# Antibody variants against an MmcQ/YjbR family protein

The target is an MmcQ/YjbR family DNA-binding protein from the Sinorhizobium/Ensifer group.

Target sequence: MLTEELEKLALSLPGTQENAHFGTRDFRVGKRIFMSLPEAGRVVFKFTRDQQRMLLEMEPGVCAAVPGGWGDRGWTSLYFVGADEELIRQSMETAWRNVAPKNLVRKNGRH

Starting antibody Fv, with heavy and light chains each numbered sequentially: VH: QVQLVQSGAEVKKPGASVKVSCKAFGYTFTKHQIHWVRQAPGQGLEWVGWIGPKDGETNYAQKFQGRVTMTRDTSISTAYMELSRLRSDDTAVYYCARQNRNRTDLDIWGQGTMVTVSS VL: DIQMTQSPSSVSASVGDRVTIACRASESTYGIVNWYQQRPGKAPQLLIYAASILQSGVPSRFSGSGSGTDFTLTINSLQPEDFATYYCQQYYGVTLTFGGGTKLEIK

Backbone model:
Amino acid sequence: MLTEELEKLALSLPGTQENAHFGTRDFRVGKRIFMSLPEAGRVVFKFTRDQQRMLLEMEPGVCAAVPGGWGDRGWTSLYFVGADEELIRQSMETAWRNVAPKNLVRKNGRH
Amino acid sequence: QVQLVQSGAEVKKPGASVKVSCKAFGYTFTKHQIHWVRQAPGQGLEWVGWIGPKDGETNYAQKFQGRVTMTRDTSISTAYMELSRLRSDDTAVYYCARQNRNRTDLDIWGQGTMVTVSS
Amino acid sequence: DIQMTQSPSSVSASVGDRVTIACRASESTYGIVNWYQQRPGKAPQLLIYAASILQSGVPSRFSGSGSGTDFTLTINSLQPEDFATYYCQQYYGVTLTFGGGTKLEIK
Repeated sequence: MLTEELEKLALSLPGTQENAHFGTRDFRVGKRIFMSLPEAGRVVFKFTRDQQRMLLEMEPGVCAAVPGGWGDRGWTSLYFVGADEELIRQSMETAWRNVAPKNLVRKNGRH
Repeated sequence: QVQLVQSGAEVKKPGASVKVSCKAFGYTFTKHQIHWVRQAPGQGLEWVGWIGPKDGETNYAQKFQGRVTMTRDTSISTAYMELSRLRSDDTAVYYCARQNRNRTDLDIWGQGTMVTVSS
Repeated sequence: DIQMTQSPSSVSASVGDRVTIACRASESTYGIVNWYQQRPGKAPQLLIYAASILQSGVPSRFSGSGSGTDFTLTINSLQPEDFATYYCQQYYGVTLTFGGGTKLEIK
């Protein structure tokens, strides 16, 4: 998946806006960050600890916990150039659902 | 039965171009990136670049920018690498290799194509 | 780009020995390092992916470990077919980098 395609996918999720923190591009819903783009080819998603464990077990070849306390809180790197489009889409939607308001989550479920 | 089969050895003069082919068998060609990796005689592995087979996206190692072109033909499940303005230090075996899905490793390699550049 | 440094560049060992090969990345890799074996005159073959997971069909005498910048490949009880060159590999951002290789020779 191209970086541009990933960005368009993120912005298609209800209420999503692009921003930045400390020079790192991020994507937010309701001012809460659910993903960031720290460098070319790598995306970081906000997962729960259970979601992180499941993904790392299933796809250890393209995913890793972010080092340190952020990874301990569920922030997880995905190397999206090496990943299937379906894996990227599912991971992004999961991260978005973790931070999005309930009314937006119900609207997205209709798509 | 999953394999990559490369075109035969090439002998070229300095300044010429070479185009190596890599035909895929036994898997869905459009679902896996193809990498090109070269190895000069007695030397280590050197990554040249990759091509995404579905949309033709490419990424080249900086050393090869401007001299390498990677293409593919999805109708015959074939990837190509063309290297131009050849010089003697381009003499190497050129491998194509498949990147595994949802992984960063190269799990299937072609047999290699020897490219010799000599006057 | 990430630089991958392998050590030693070569090692002599006997059948039955234990050998450890090191690979160091110039920046943190988040634990995604792969290992290959190349026998003379042959294409490389995948041994280990994601630092520690054996590829299907690879004997259990091979193991990998490491995190951050430092990774190792260990071969327990060397067999005659293990005398080959070994490469580590990183995929970072959009680029792929190999280590310089470690040639394992019979003593």

All structures and effects on binding described here are computed by a prediction model, not measured in a laboratory.

Step 1. Light Gly93→Glu adds an acidic side chain where glycine only grazes target Glu39, Ala40, Gly41 and Tyr79. The mutation is predicted to impair binding severely, so the start remains the running best. The variant cannot be placed reliably on the target; repulsion from target Glu39 is one plausible cause.

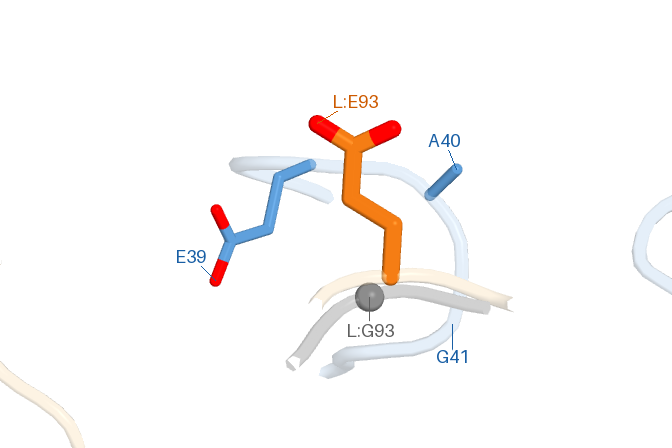
Light Gly93→Glu, with the old residue in gray, the new in orange, and target Glu39, Ala40 and Gly41 in blue. Each close-up shows one of several predicted models, with close polar atoms joined by dashes; a bond that most other predictions lack is treated as absent in the text.

Step 2. Light Ile32→Asp replaces a hydrophobic side chain resting against target Val62, Cys63 and Tyr79. Predicted binding is greatly impaired, and isoleucine stays. No dependable arrangement of the complex emerges, probably because a charged group is costly to bury against this largely nonpolar patch.

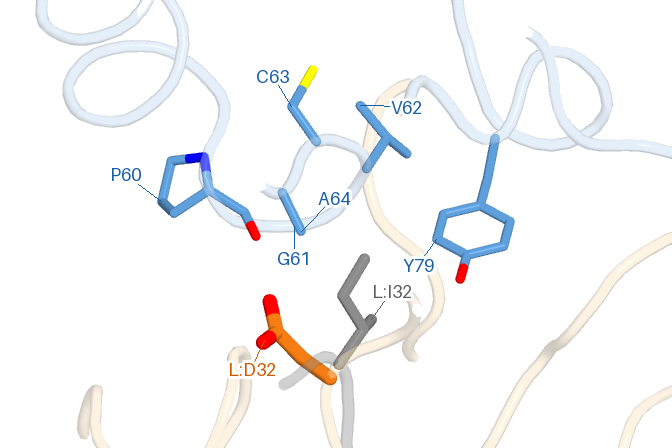
Light Ile32→Asp, overlaid on the earlier pose beside target Val62, Cys63 and Tyr79.

Step 3. Light Ile32→Ser offers the same three target residues a small, neutral, polar side chain. This is predicted to impair binding sharply and is dropped. Placement is again uncertain. Since serine has no charge, the loss of isoleucine's nonpolar bulk may explain both results.

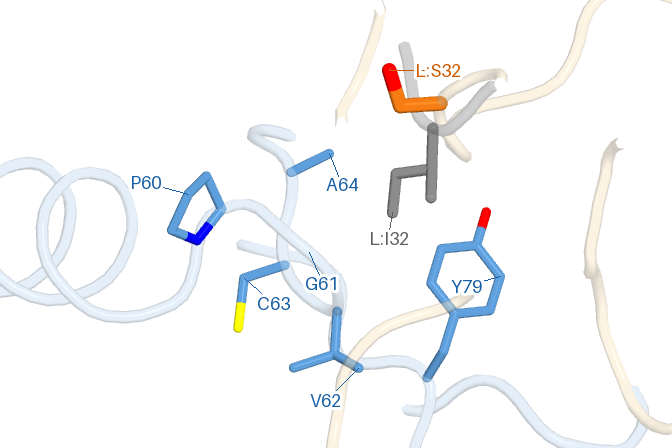
Light Ile32→Ser, overlaid on the earlier pose near target Pro60 through Ala64 and Tyr79.

Step 4. Light Tyr91→Met exchanges a ring that only brushes target Tyr79 and Val81 for a flexible, nonpolar chain. Binding is predicted to improve greatly, making this the running best. Methionine settles against target Val81, while heavy Gln33 gains contact with that valine and heavy Gln99 hydrogen-bonds to its backbone. The more adaptable side chain probably lets both antibody chains close around it.

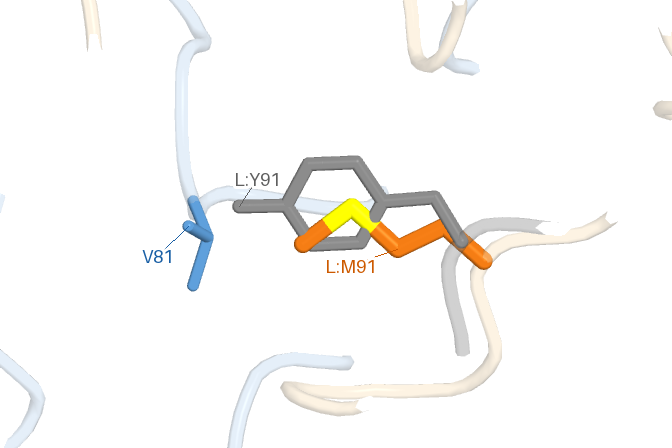
Light Tyr91→Met beside target Val81.

Step 5. Light Ile32→His alters a residue that now touches target Gly61 through Ala64 and Tyr79. The mutation is predicted to impair binding and is not kept. Histidine hydrogen-bonds to the backbone of target Pro60, but isoleucine's packing disappears and light Ala50 loses that proline. A polar bond apparently cannot repay the lost nonpolar contact.

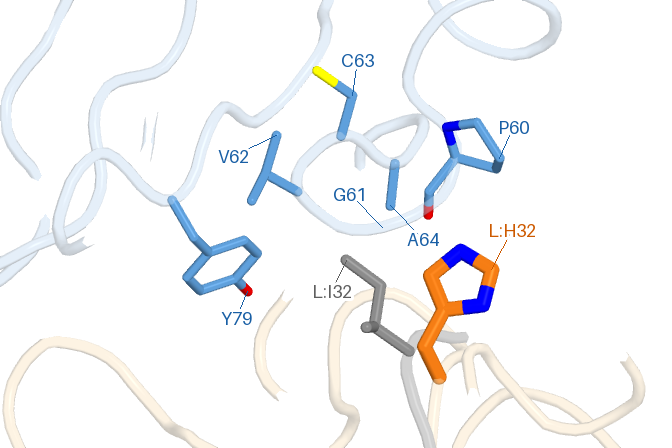
Light Ile32→His with target Pro60 through Ala64 and Tyr79.

Step 6. Light Tyr30→Asp/Tyr92→Arg replaces two rings. The first hydrogen-bonds to target Arg42 and also lies against Ala64 and Tyr79; the second touches and hydrogen-bonds to target Glu39. Together the mutations are predicted to improve binding, and both enter the running best. Light Asp30 retains contact with target Ala64 and Tyr79, hydrogen-bonding to the latter. Light Arg92 reaches target Tyr79 and forms a salt bridge with Glu39, though it approaches the target's positive Arg42. Better charge pairing may explain the gain, but neither mutation can be credited alone.

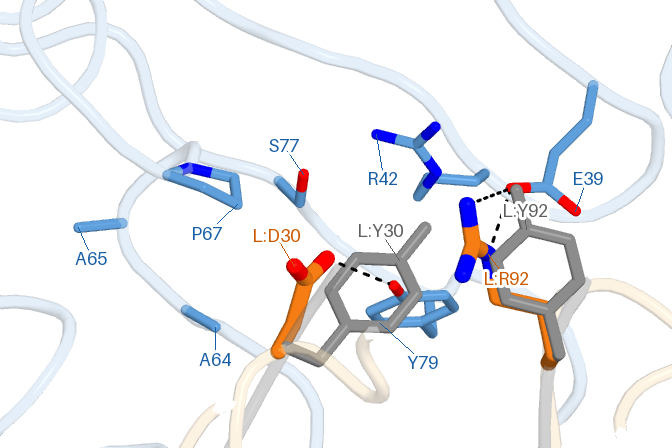
Light Tyr30→Asp/Tyr92→Arg among target Glu39, Arg42, Ala64 and Tyr79.

Step 7. Light Ala50→Ile enlarges a side chain sitting on target Pro60. Predicted binding is essentially unchanged, so alanine remains. The new isoleucine reaches target Gly61 as well as Pro60, but light Ile53 loses that proline and light Ile32 loses target Val62 and Tyr79. The gains and losses seem to cancel.

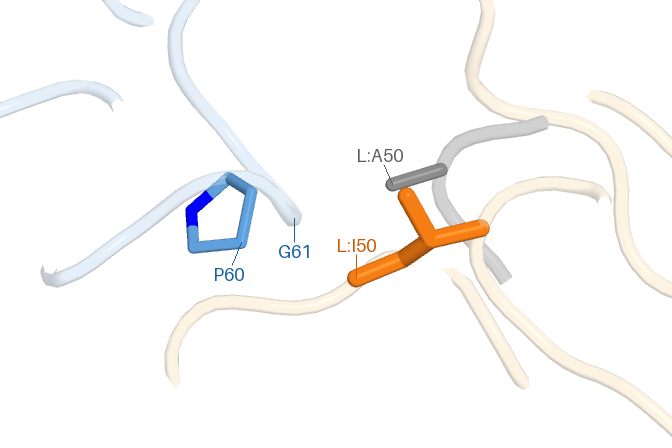
Light Ala50→Ile beside target Pro60 and Gly61.

Step 8. Light Met91→Gly removes a side chain resting against target Val81. This is predicted to impair binding severely, and methionine is retained. Glycine makes no lasting contact, heavy Gln99 loses its bond to the target Val81 backbone, and light Ile32 leaves target Gly61. Methionine therefore appears to support other contacts besides making its own.

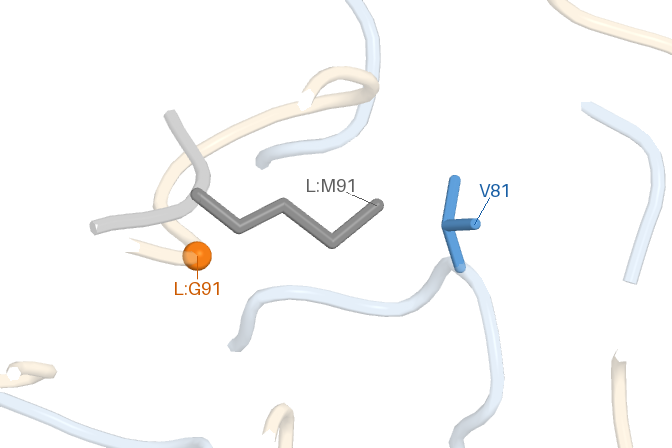
Light Met91→Gly next to target Val81.

Step 9. Light Ala50→Tyr puts an aromatic ring where a methyl group meets target Pro60. Modelled binding is impaired, leaving the running best unchanged. Tyrosine still touches the proline, but light Ile53 no longer does, and light Ile32 loses target Gly61. Like isoleucine here, the ring seems to displace its neighbours, this time without gaining a new partner.

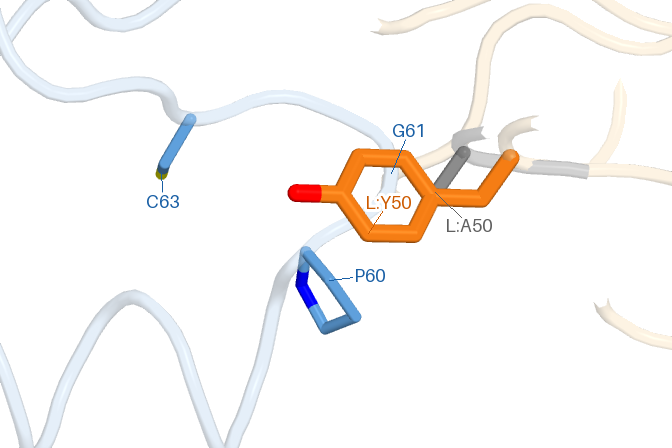
Light Ala50→Tyr with target Pro60, Gly61 and Cys63.

Step 10. Heavy Thr104→Tyr changes a residue in the third heavy-chain binding loop whose backbone hydrogen-bonds to that of target Gly61. A large impairment of binding is predicted, so threonine stays. Tyrosine preserves the bond, contacts target Tyr79 and Val81, and hydrogen-bonds to the valine's backbone. However, the antibody shifts and light Arg92 loses target Tyr79, suggesting that the ring fits only by disturbing the wider interface.

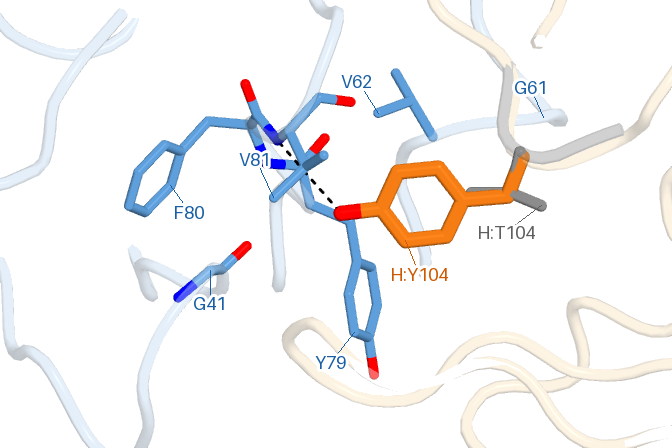
Heavy Thr104→Tyr among target Gly61, Tyr79 and Val81.

Step 11. Light Val94→Phe enlarges a nonpolar residue lying against target Ala40. The mutation is predicted to impair binding and is set aside. Phenylalanine spreads over target Ala40, Gly41, Phe80 and Val81, while light Arg92 loses target Tyr79. Despite touching more of the target, the ring may crowd an already well-fitted loop.

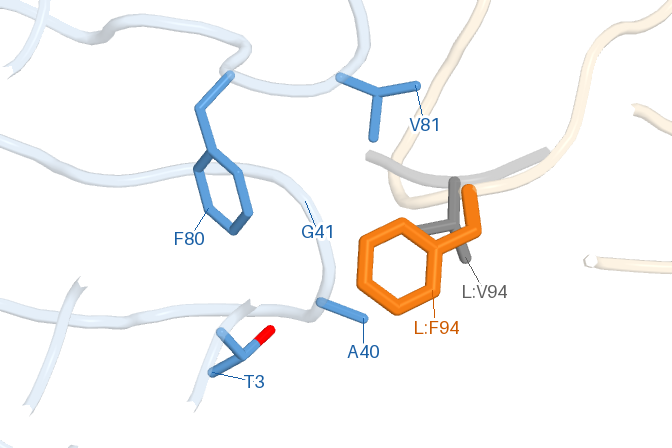
Light Val94→Phe near target Ala40, Gly41, Phe80 and Val81.

Step 12. Light Val94→Thr keeps the branched shape facing target Ala40 but swaps a methyl for a hydroxyl. Predicted binding is impaired, and valine remains. Threonine touches the same alanine, so the contacts do not explain the difference. Partly burying an unpaired hydroxyl could be the cost.

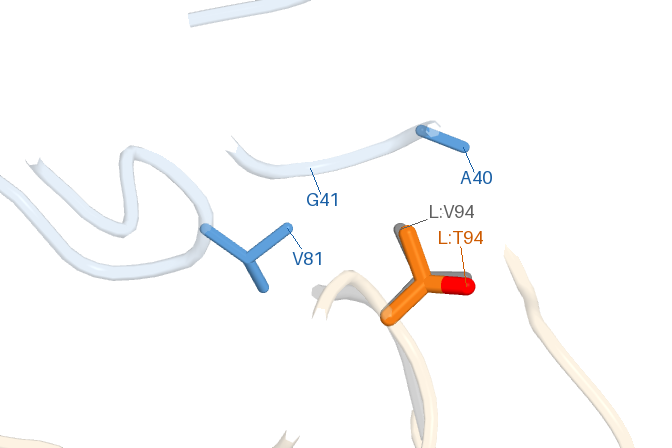
Light Val94→Thr with target Ala40, Gly41 and Val81.

Step 13. Heavy Asn100→Thr alters a residue that only skims target Gly82. Binding is predicted to improve, and threonine joins the running best. Its contact with that glycine is just as marginal, leaving no direct explanation. The branched side chain might help shape the loop that carries heavy Arg101 and Asn102 to the target.

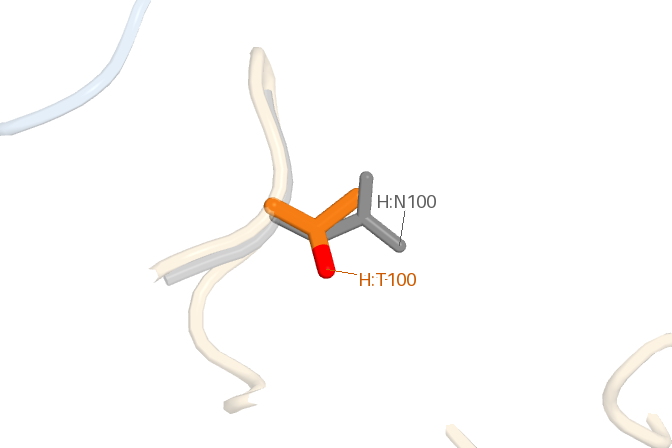
Heavy Asn100→Thr, with no target residue near enough to draw.

Step 14. Heavy Asp55→Asn/Thr100→Lys neutralizes a residue resting on target Leu2 and adds a positive charge where threonine grazes target Gly82. The pair is predicted to impair binding, and neither is kept. Asparagine scarcely reaches the leucine, lysine finds no stable partner, and heavy Lys54 loses its salt bridge to target Glu85. Light Arg92 also leaves target Tyr79. These losses apparently outweigh gains that include bonds from light Asp30 to target Arg42 and Ser77, although the two mutations' effects cannot be separated.

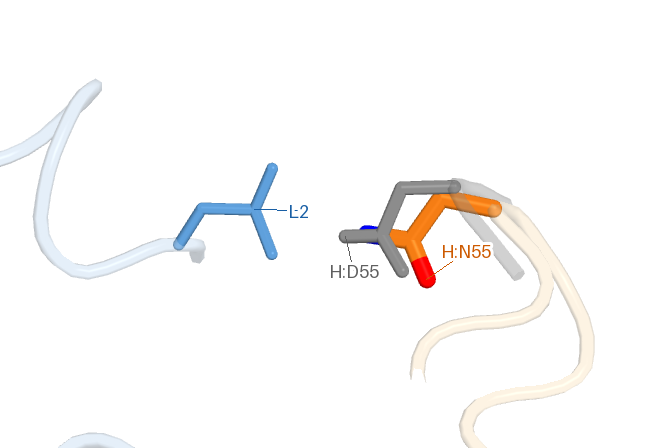
Heavy Asp55→Asn beside target Leu2.

Step 15. Light Arg92→Trp replaces the residue that pairs with target Glu39, touches Tyr79 and sits near Arg42. The prediction is impaired binding, so arginine stays. Tryptophan contacts all three and hydrogen-bonds to the glutamate, but cannot form a salt bridge. Light Asp30 gains one with target Arg42, while heavy Lys54 and Asp55 lose target Glu85 and Leu2, respectively. As tyrosine also offered only a neutral hydrogen bond here, positive charge probably matters.

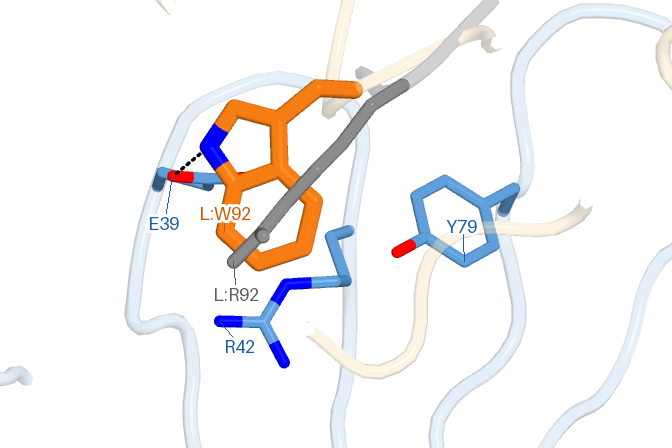
Light Arg92→Trp among target Glu39, Arg42 and Tyr79.

Step 16. Light Ile32→Val trims one carbon from a side chain now lying against target Gly61, Val62 and Tyr79. This is predicted to impair binding and is not carried forward. Valine merely brushes target Pro60 and Gly61, suggesting that the position needs reach as well as nonpolar character.

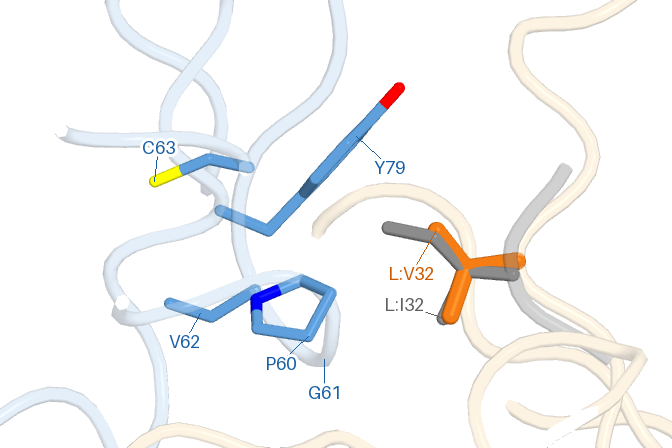
Light Ile32→Val near target Pro60, Gly61, Val62 and Tyr79.

Step 17. Light Gly93→Asn adds a neutral amide where glycine faintly touches target Ala40, Gly41, Tyr79 and Val81. Predicted binding is about the same, and the running best keeps glycine. Asparagine rests against target Glu39 and makes a backbone hydrogen bond with it. A side chain can therefore fit, so glutamate's charge or length is the likelier problem in step 1, although the surrounding residues have since changed.

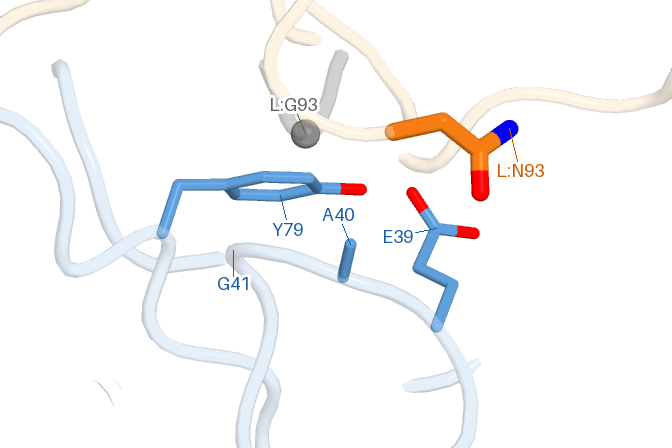
Light Gly93→Asn with target Glu39, Ala40, Gly41 and Tyr79.

The overall best is the design from step 13, carrying light Tyr30→Asp/Tyr91→Met/Tyr92→Arg and heavy Asn100→Thr. Its predicted binding is greatly improved over the start, and its interface is modelled with confidence.

Final sequence: VH: QVQLVQSGAEVKKPGASVKVSCKAFGYTFTKHQIHWVRQAPGQGLEWVGWIGPKDGETNYAQKFQGRVTMTRDTSISTAYMELSRLRSDDTAVYYCARQTRNRTDLDIWGQGTMVTVSS VL: DIQMTQSPSSVSASVGDRVTIACRASESTDGIVNWYQQRPGKAPQLLIYAASILQSGVPSRFSGSGSGTDFTLTINSLQPEDFATYYCQQMRGVTLTFGGGTKLEIK

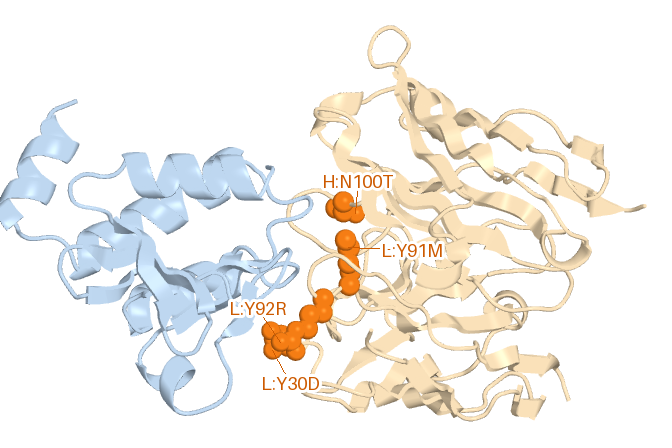
The whole final complex, with the target pale blue, the antibody pale orange and side chains that differ from the start as orange spheres.

Against this target, the predictions favor closely sized nonpolar side chains: methionine at light 91 against target Val81, isoleucine at light 32 against target Gly61, Val62 and Tyr79, and valine at light 94 against target Ala40. Alanine suffices at light 50, sharing target Pro60 with light Ile53. Heavy Gln33, Trp50 and Gln99 complete the setting around target Val81.

Among polar residues, they favor light Asp30 and Arg92 together, facing target Tyr79 and Glu39, and threonine at heavy 100 despite its minimal contact. Heavy Lys54 pairs with target Glu85, and heavy Arg101 and Asn102 engage target Asp84, though no step varies these three.

The predictions argue against polar or shorter residues at light 32, tyrosine or glycine at light 91, glutamate at light 93, threonine at light 94, and aromatic rings at light 50, 92 and 94 or heavy 104. Added contacts are expected to help most when they leave the neighbouring ones intact.